Researcher: The surface this nanobody covers is mostly helical, with an adjoining loop near the N-terminus of the target, 4a-hydroxytetrahydrobiopterin dehydratase from Pichia.

The target sequence is: MKLNALQIKTLAAAVPKWQFVPAITDNACDKLTRKYQFRSFEESWCFLTRVAMKSHKLGHHPLIKNLYNVVELELTTHNVQGLSELDFKMAKSIEKAANQLGVKD

The starting nanobody is: QVQLVESGGGLVQPGGSLRLSCVDSRSILSKSFNNWYRQAPGKERELVAALLRSGDTFYADSVKGRFTISRDNAKNTVYLQMRDLKPEDTAVYYCNLVPDNPGEPSPWGQGTQVTVSS

Predicted complex (target, then binder):
Amino acid sequence: MKLNALQIKTLAAAVPKWQFVPAITDNACDKLTRKYQFRSFEESWCFLTRVAMKSHKLGHHPLIKNLYNVVELELTTHNVQGLSELDFKMAKSIEKAANQLGVKD
Amino acid sequence: QVQLVESGGGLVQPGGSLRLSCVDSRSILSKSFNNWYRQAPGKERELVAALLRSGDTFYADSVKGRFTISRDNAKNTVYLQMRDLKPEDTAVYYCNLVPDNPGEPSPWGQGTQVTVSS
């Protein structure tokens, strides 16, 4: 179920380091984005492995972009053309995994 | 007109417990996000807990493991069970419903004061 603007505002407070990026064209969807920097390539892939397992369990997959120790993630729910509760649930789970690995901001 | 009534606040010693209640006459808990916020003196209002339609919950890191949000649809009541209270939990606590229907209002109530001191 697609979230309305006030619901997005509410849940954004629960994941304050994630950025809300509104759709800029009719073909685009609203999305949540987050950039992480780790101490090493190995640490970033420890993190990405946890993200992959969470994504599989939840059935909800971020767009992943990785270069060396930097990971960028995007979350959206295409079948509602916007953001859903799953995007925020996934964002919170990802943030927990990052904090457990001692991510740099 | 205020449609939300918070209650259950008070003065408590560190380590103590309180249970806050929030009643909304519209009978829309199951069609809304059910949230608790707090505002300490000189600070901005912050989300403490959210209970989604799915039953999933979100908690601020500062209260995780100590606070539990729940609801009773039959009583139109949202609860915040607070345990192991600390002086930094001192604030006015507000409940707020964010309905699925954007035409439904999402007003703020008067809040209930929680004070944690020895």

What does that surface offer?

Modeller: One helical stretch of the target presents L6, Q7, T10, L11, A13 and A14, another presents E85, F88, K89 and K92, and the loop adds L3 and N4. Numbering is sequential along each chain, with no antibody scheme. Every structure and binding change here is a computed prediction, unconfirmed by measurement.

Researcher: Each round edits the incumbent, our best nanobody so far. Can I order R53Y/S106N without worrying about losing binding?

Modeller: No, predicted binding drops sharply. Binder R53 in CDR2 forms a salt bridge with target E85 and rests against M1, while binder S106 in CDR3 only grazes target L6. Tyrosine replaces a flexible, charged chain with a stiff ring, but the variant has no reliable pose, so neither edit can be singled out.

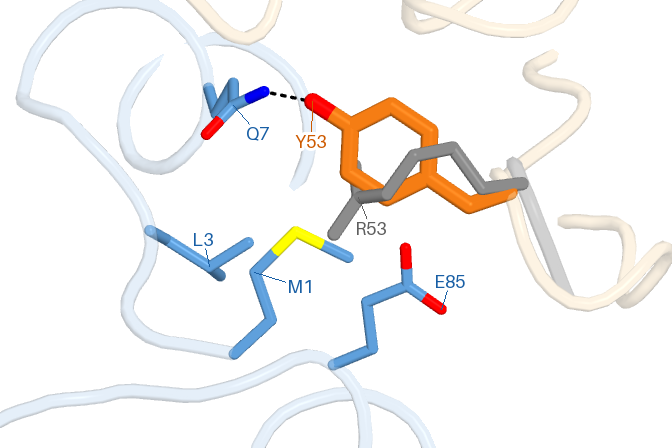
R53Y near target M1, L3, Q7 and E85, with the old side chain gray, the new one orange and target residues blue. Throughout, dashed lines are the polar contacts of just the one model drawn; only those that persist from model to model count as bonds in the text.

Researcher: How does N35Q change affinity for the target?

Modeller: It probably lowers it a great deal. Binder N35 in CDR1 just brushes target T10. Glutamine keeps the amide but adds a carbon, and no convincing complex emerges. There may be no room for the extra length.

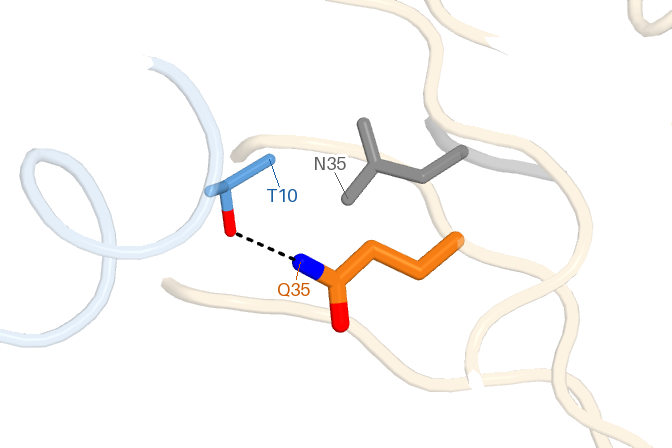
N35Q beside target T10.

Researcher: Could F33W/D56E/V98G weaken the interaction?

Modeller: Yes, it likely weakens it severely. Binder F33 in CDR1 lies against target L3, Q7, L11 and E85, binder D56 in CDR2 pairs with target K89, and binder V98 in CDR3 covers target L6 and Q7. The edits enlarge the ring, lengthen the acid and remove a hydrophobic side chain. With no dependable pose, their effects can't be separated.

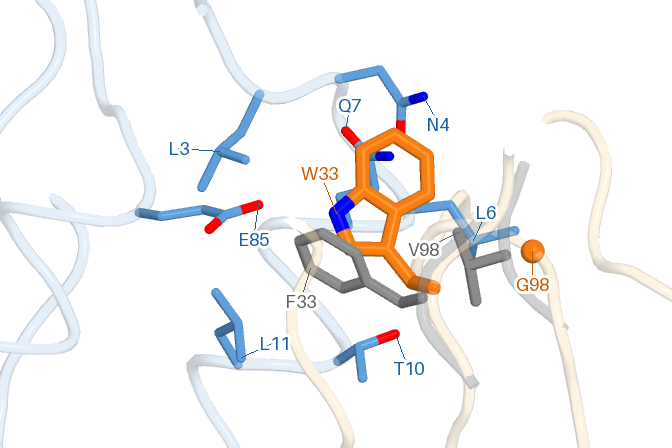
F33W and V98G overlaid on the incumbent's pose, near target L3, L6, Q7, L11 and E85.

Researcher: Is F33Y/R53K an upgrade over the incumbent?

Modeller: No, it's a large predicted downgrade. Tyrosine adds a hydroxyl to the ring near target L11 and E85, and lysine keeps the charge that pairs with E85 but changes its geometry. Both look conservative, yet the binder's placement becomes uncertain, and the contacts don't say why.

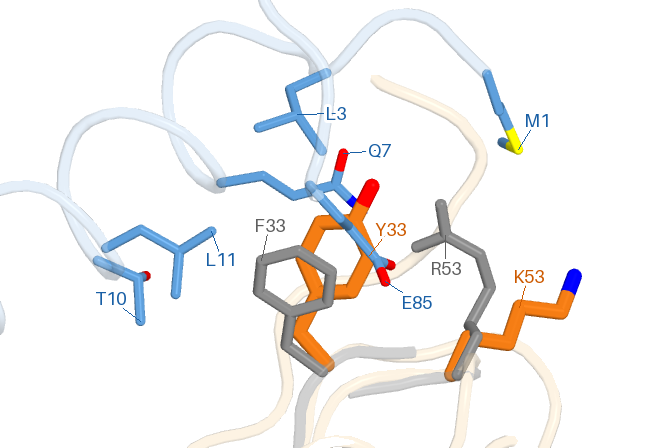
F33Y and R53K overlaid on the incumbent's pose, near target M1, Q7, L11 and E85.

Researcher: Would you expect F33K/Y59L to loosen the binder's hold?

Modeller: Yes, I'd expect it to loosen greatly, and no clear pose remains. Lysine at binder position 33 puts a charge where a ring covers target L3 and L11, plausibly a poor match. Binder Y59 in CDR2 has no lasting target contact, but changing it could disturb the nanobody itself.

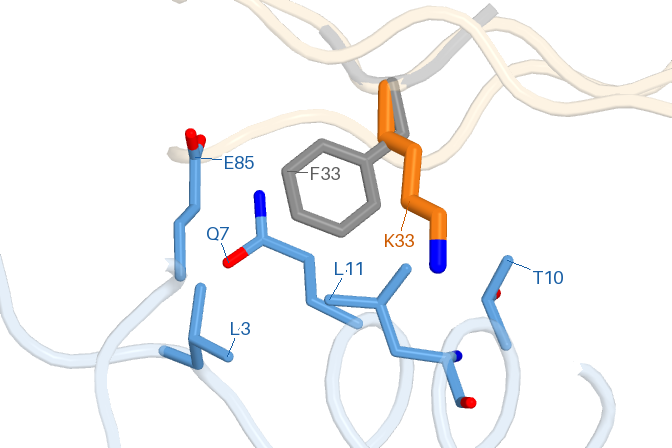
F33K overlaid on the incumbent's pose, near target L3, Q7, L11 and E85.

Researcher: Can I order R53L/G103S and expect to keep binding?

Modeller: Yes, binding is predicted to improve, and this becomes the incumbent. Binder position 53 gives up its salt bridge and its contact with target M1, but its backbone and that of S54 now hydrogen-bond to target E85. Binder F33 loses target L3, and binder D100 loses its hydrogen bond to target Q7. Position 103 in CDR3 stays clear of the target. Leucine may let CDR2 settle around E85, though neither edit is isolated.

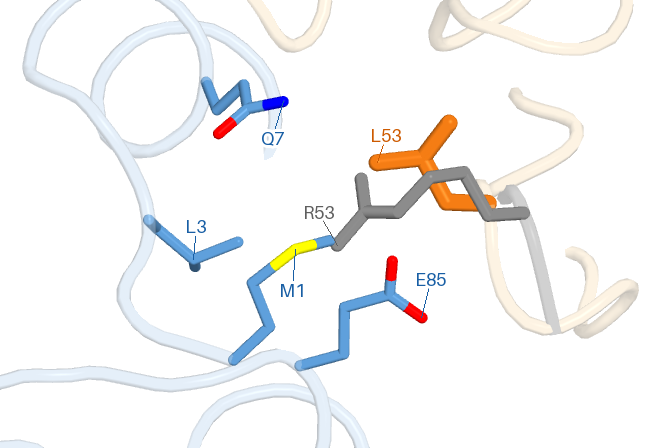
R53L near target M1, L3, Q7 and E85.

Researcher: What does F33W do to affinity?

Modeller: It probably lowers it substantially. The larger ring keeps target Q7, T10 and L11 and reaches L3, but leaves E85. Both CDR2 backbone bonds to E85 disappear, as does binder V98's contact with target Q7. In this setting, the extra bulk seems to unseat its neighbours.

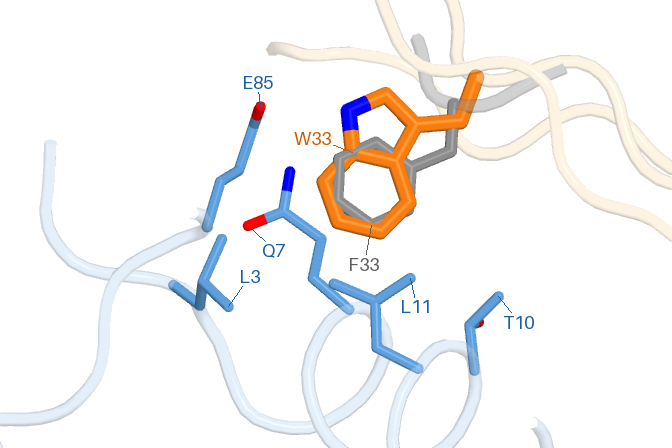
F33W among target L3, Q7, T10, L11 and E85.

Researcher: Could D56N/F58M/P99R weaken the interaction?

Modeller: Yes, the predicted loss is large, with no trustworthy pose. Asparagine removes the charge that pairs with target K89. Methionine replaces the CDR2 ring lying across target L11, A14, F88 and K92. Arginine replaces a rigid CDR3 proline whose backbone bonds to target N4. Any of these could contribute.

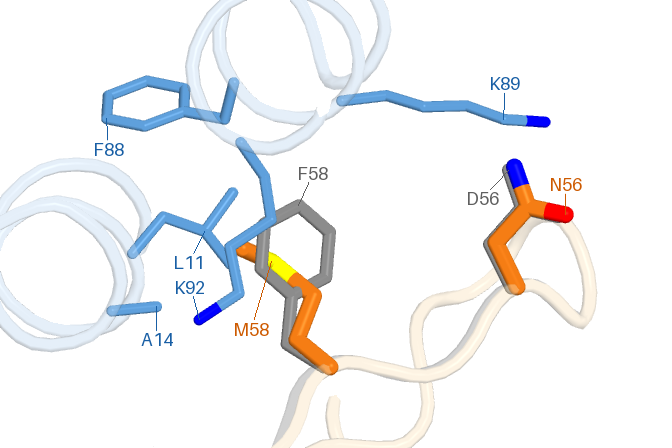
F58M and D56N overlaid on the incumbent's pose, near target L11, A14, F88, K89 and K92.

Researcher: Is L29I/F33W/E104L an upgrade?

Modeller: No, it's a steep predicted downgrade, and the complex is poorly defined. Binder L29 in CDR1 and E104 in CDR3 have no persistent target contacts. F33W alone already fares badly on this incumbent, and the other edits don't rescue it.

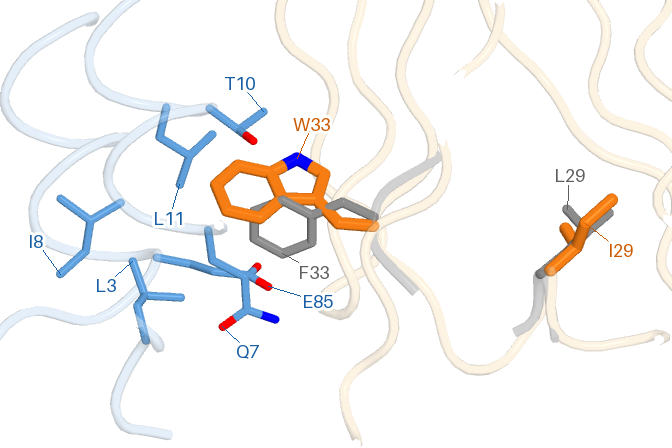
F33W and L29I overlaid on the incumbent's pose, near target L3, Q7, I8, T10 and L11.

Researcher: Would you expect I28R/F33W/L53T to loosen the hold?

Modeller: No, the modelled hold tightens, making this the incumbent. Binder W33 again covers target L3, Q7, T10 and L11, and the CDR2 backbone bonds to target E85 again vanish. Neither binder R28 in CDR1 nor T53 touches the target steadily. Binder K64 stops approaching the similarly charged target K96, which might help, but the contacts don't really explain the gain. Since F33W alone is unfavourable, one or both companion edits appear to matter.

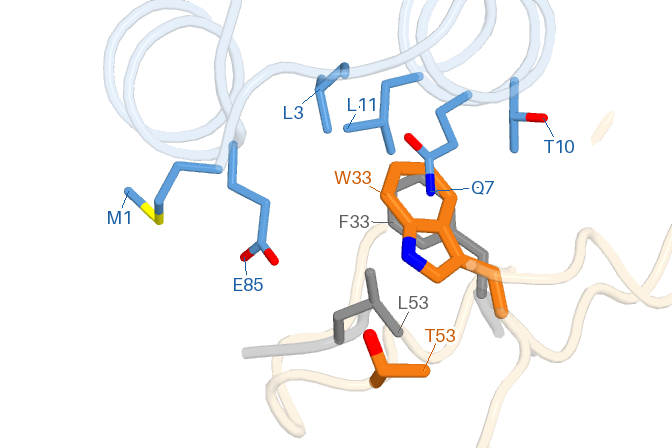
F33W and L53T near target M1, L3, Q7, T10, L11 and E85.

Researcher: Can I order L52Y without sacrificing binding?

Modeller: No, binding likely falls steeply. Binder L52 in CDR2 nestles against target L11 and E85, and with tyrosine there is no credible pose. A long ring with a polar tip may not fit the space that leucine fills.

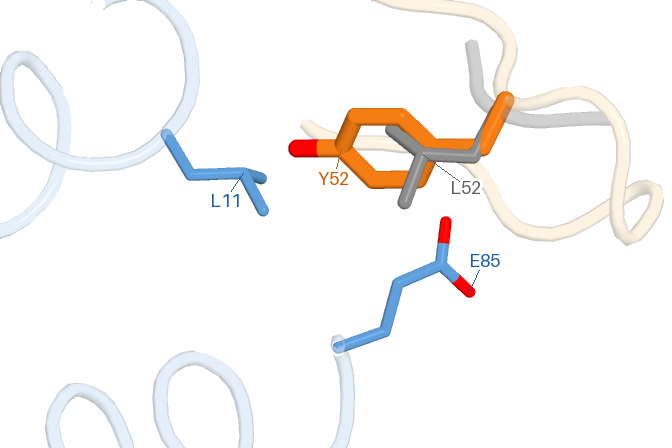
L52Y beside target L11 and E85.

Researcher: How does W33Y change affinity?

Modeller: It probably leaves it about unchanged, so the incumbent stays. Tyrosine keeps target Q7, T10 and L11, loses L3 and adds a hydrogen bond to E85, apparently an even trade. The earlier loss with F33Y/R53K therefore doesn't reflect a general intolerance of tyrosine here.

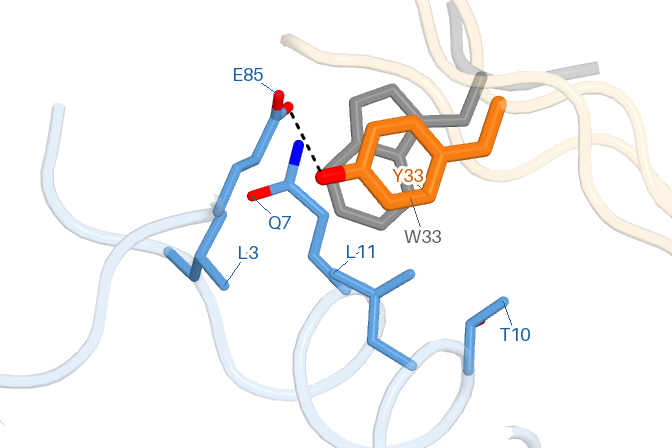
W33Y among target L3, Q7, T10, L11 and E85.

Researcher: Could R28I/T53R weaken the interaction?

Modeller: Yes, it likely weakens it greatly. Both positions return to their starting residues, but binder R53 doesn't recover its salt bridge, and neither holds a target contact. Binder W33 now also touches target E85. The contacts leave the drop unexplained, though it supports the importance of R28, T53 or both.

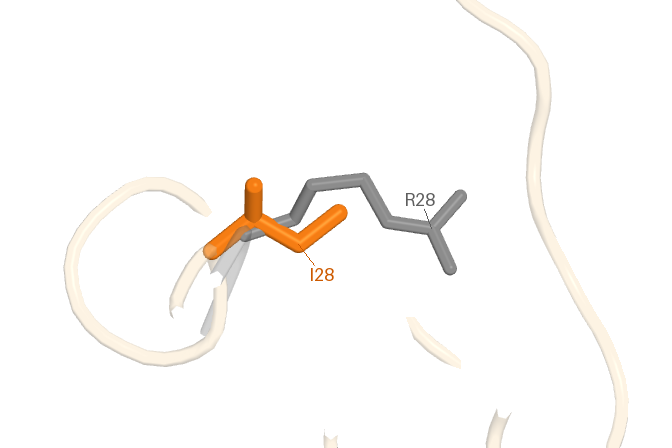
R28I, with no target residue close enough to be drawn.

Researcher: Is W33F an upgrade?

Modeller: No, it's a predicted sideways move, and we keep W33. Phenylalanine loses target L3 but retains Q7, T10 and L11. Meanwhile binder V98 regains target Q7, and the backbones of binder P99 and D100 bond to target N4. All three aromatics perform similarly in this background, so tryptophan itself is unlikely to explain the earlier gain.

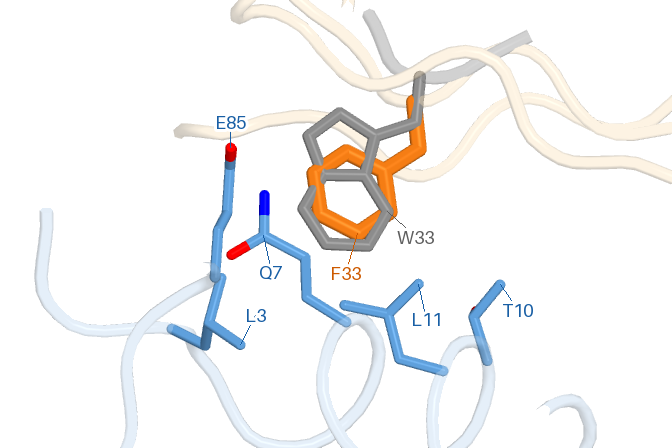
W33F among target L3, Q7, T10, L11 and E85.

Researcher: Would you expect P105E to loosen the hold?

Modeller: No, it's predicted to tighten it, and the edit carries forward. Neither proline nor glutamate at this CDR3 position makes a steady target contact, so the benefit looks indirect. Freeing the backbone or adding negative charge could help, but the contacts can't tell us.

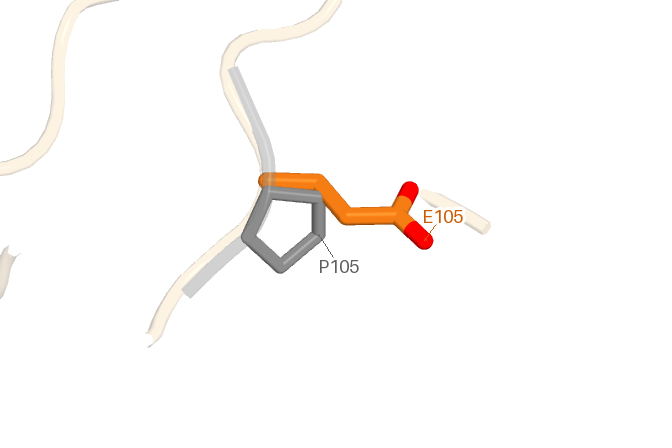
P105E, with no target residue near enough to be drawn.

Researcher: Can I order L52Y/S54R/F58K and count on keeping binding?

Modeller: No, predicted binding drops heavily, with no settled pose. Arginine replaces the small serine that hydrogen-bonds to target E85, and lysine replaces the binder's ring with a positive charge near target K89 and K92. Both look awkward, but L52Y alone is already very damaging in the preceding incumbent, so their share is unknown.

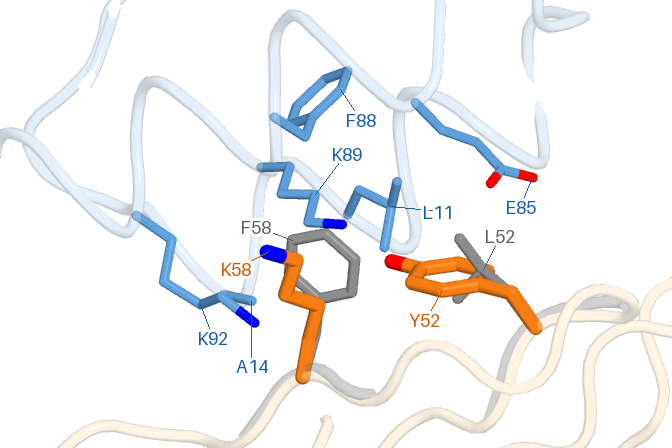
F58K and L52Y overlaid on the incumbent's pose, near target L11, E85, F88, K89 and K92.

Researcher: How does W33F/P102D/E105D change affinity?

Modeller: It probably lowers it. Binder F33 again gives up target L3, while CDR3 gains contacts: V98 and D100 with target Q7, P99 with target N4, and D102 rests on N4 where proline only skimmed it. More contacts don't guarantee a better prediction. W33F is roughly neutral in the preceding incumbent, which casts suspicion on the aspartates without isolating either.

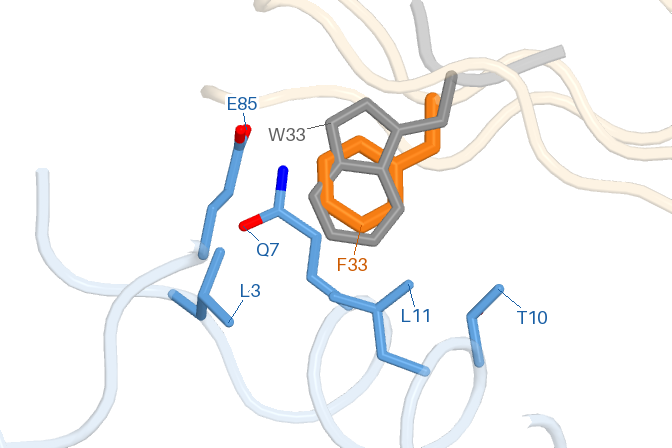
W33F near target L3, Q7, T10, L11 and E85.

Researcher: Could F58L weaken the interaction?

Modeller: Yes, the predicted weakening is large. Binder F58 spans target L11, A14, F88, K89 and K92, whereas leucine reaches only L11. Nearby, binder L52 loses target L11, binder D56 stops packing against target K89, and binder T57 loses its backbone bond to target K92. Hydrophobicity alone seems insufficient: the broad ring probably bridges both helical stretches and steadies CDR2.

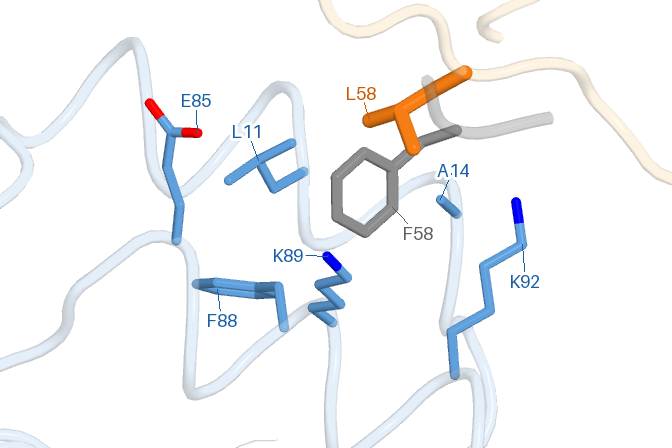
F58L among target L11, A14, E85, F88, K89 and K92.

Researcher: Is S54T an upgrade?

Modeller: No, it's a predicted downgrade. Threonine keeps serine's hydrogen bond to target E85 and also presses against that residue. Its added methyl may crowd the carboxylate or restrict the loop.

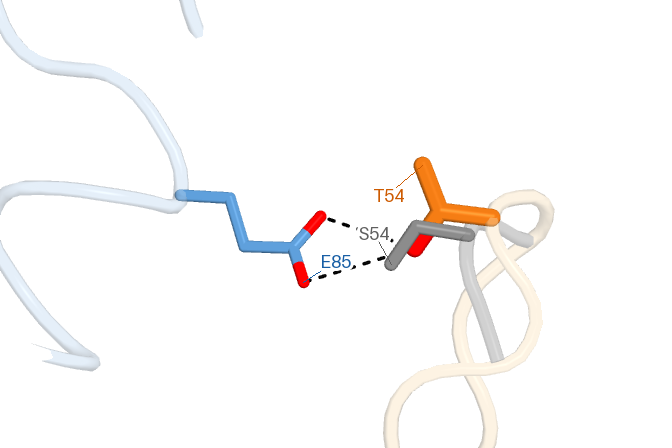
S54T beside target E85.

Researcher: Which design comes out best overall?

Modeller: The one carrying I28R/F33W/R53T/G103S/P105E relative to the start. Its predicted binding is far better, though confidence in the modelled interface is only moderate.

Its sequence is: QVQLVESGGGLVQPGGSLRLSCVDSRSRLSKSWNNWYRQAPGKERELVAALLTSGDTFYADSVKGRFTISRDNAKNTVYLQMRDLKPEDTAVYYCNLVPDNPSEESPWGQGTQVTVSS

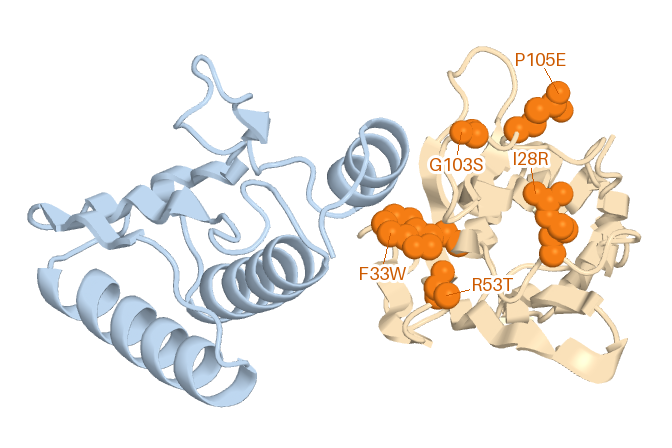
The final complex, with the target pale blue, the binder pale orange and side chains that differ from the start as orange spheres.

Researcher: So what does this target want from a binder?

Modeller: The predictions favour hydrophobic cover around target L11, with polar partners alongside. On the binder, that means phenylalanine at 58 spanning target L11, A14 and F88, leucine at 52, and an aromatic at 33, where the acceptable ring depends on the background. Binder S54 supplies a small hydrogen-bond donor for target E85. Binder D56 pairs with target K89, T57 bonds through its backbone to target K92, framework L47 covers target T10, A13 and A14, and V98 covers target L6, though none of these is tested alone.

Away from direct contact, the predictions favour glutamate at binder 105, and R28 with T53 as a pair. They argue against extra bulk at binder 35, 52 and 54, against shrinking the ring at 58, and against judging an edit by the contacts it adds.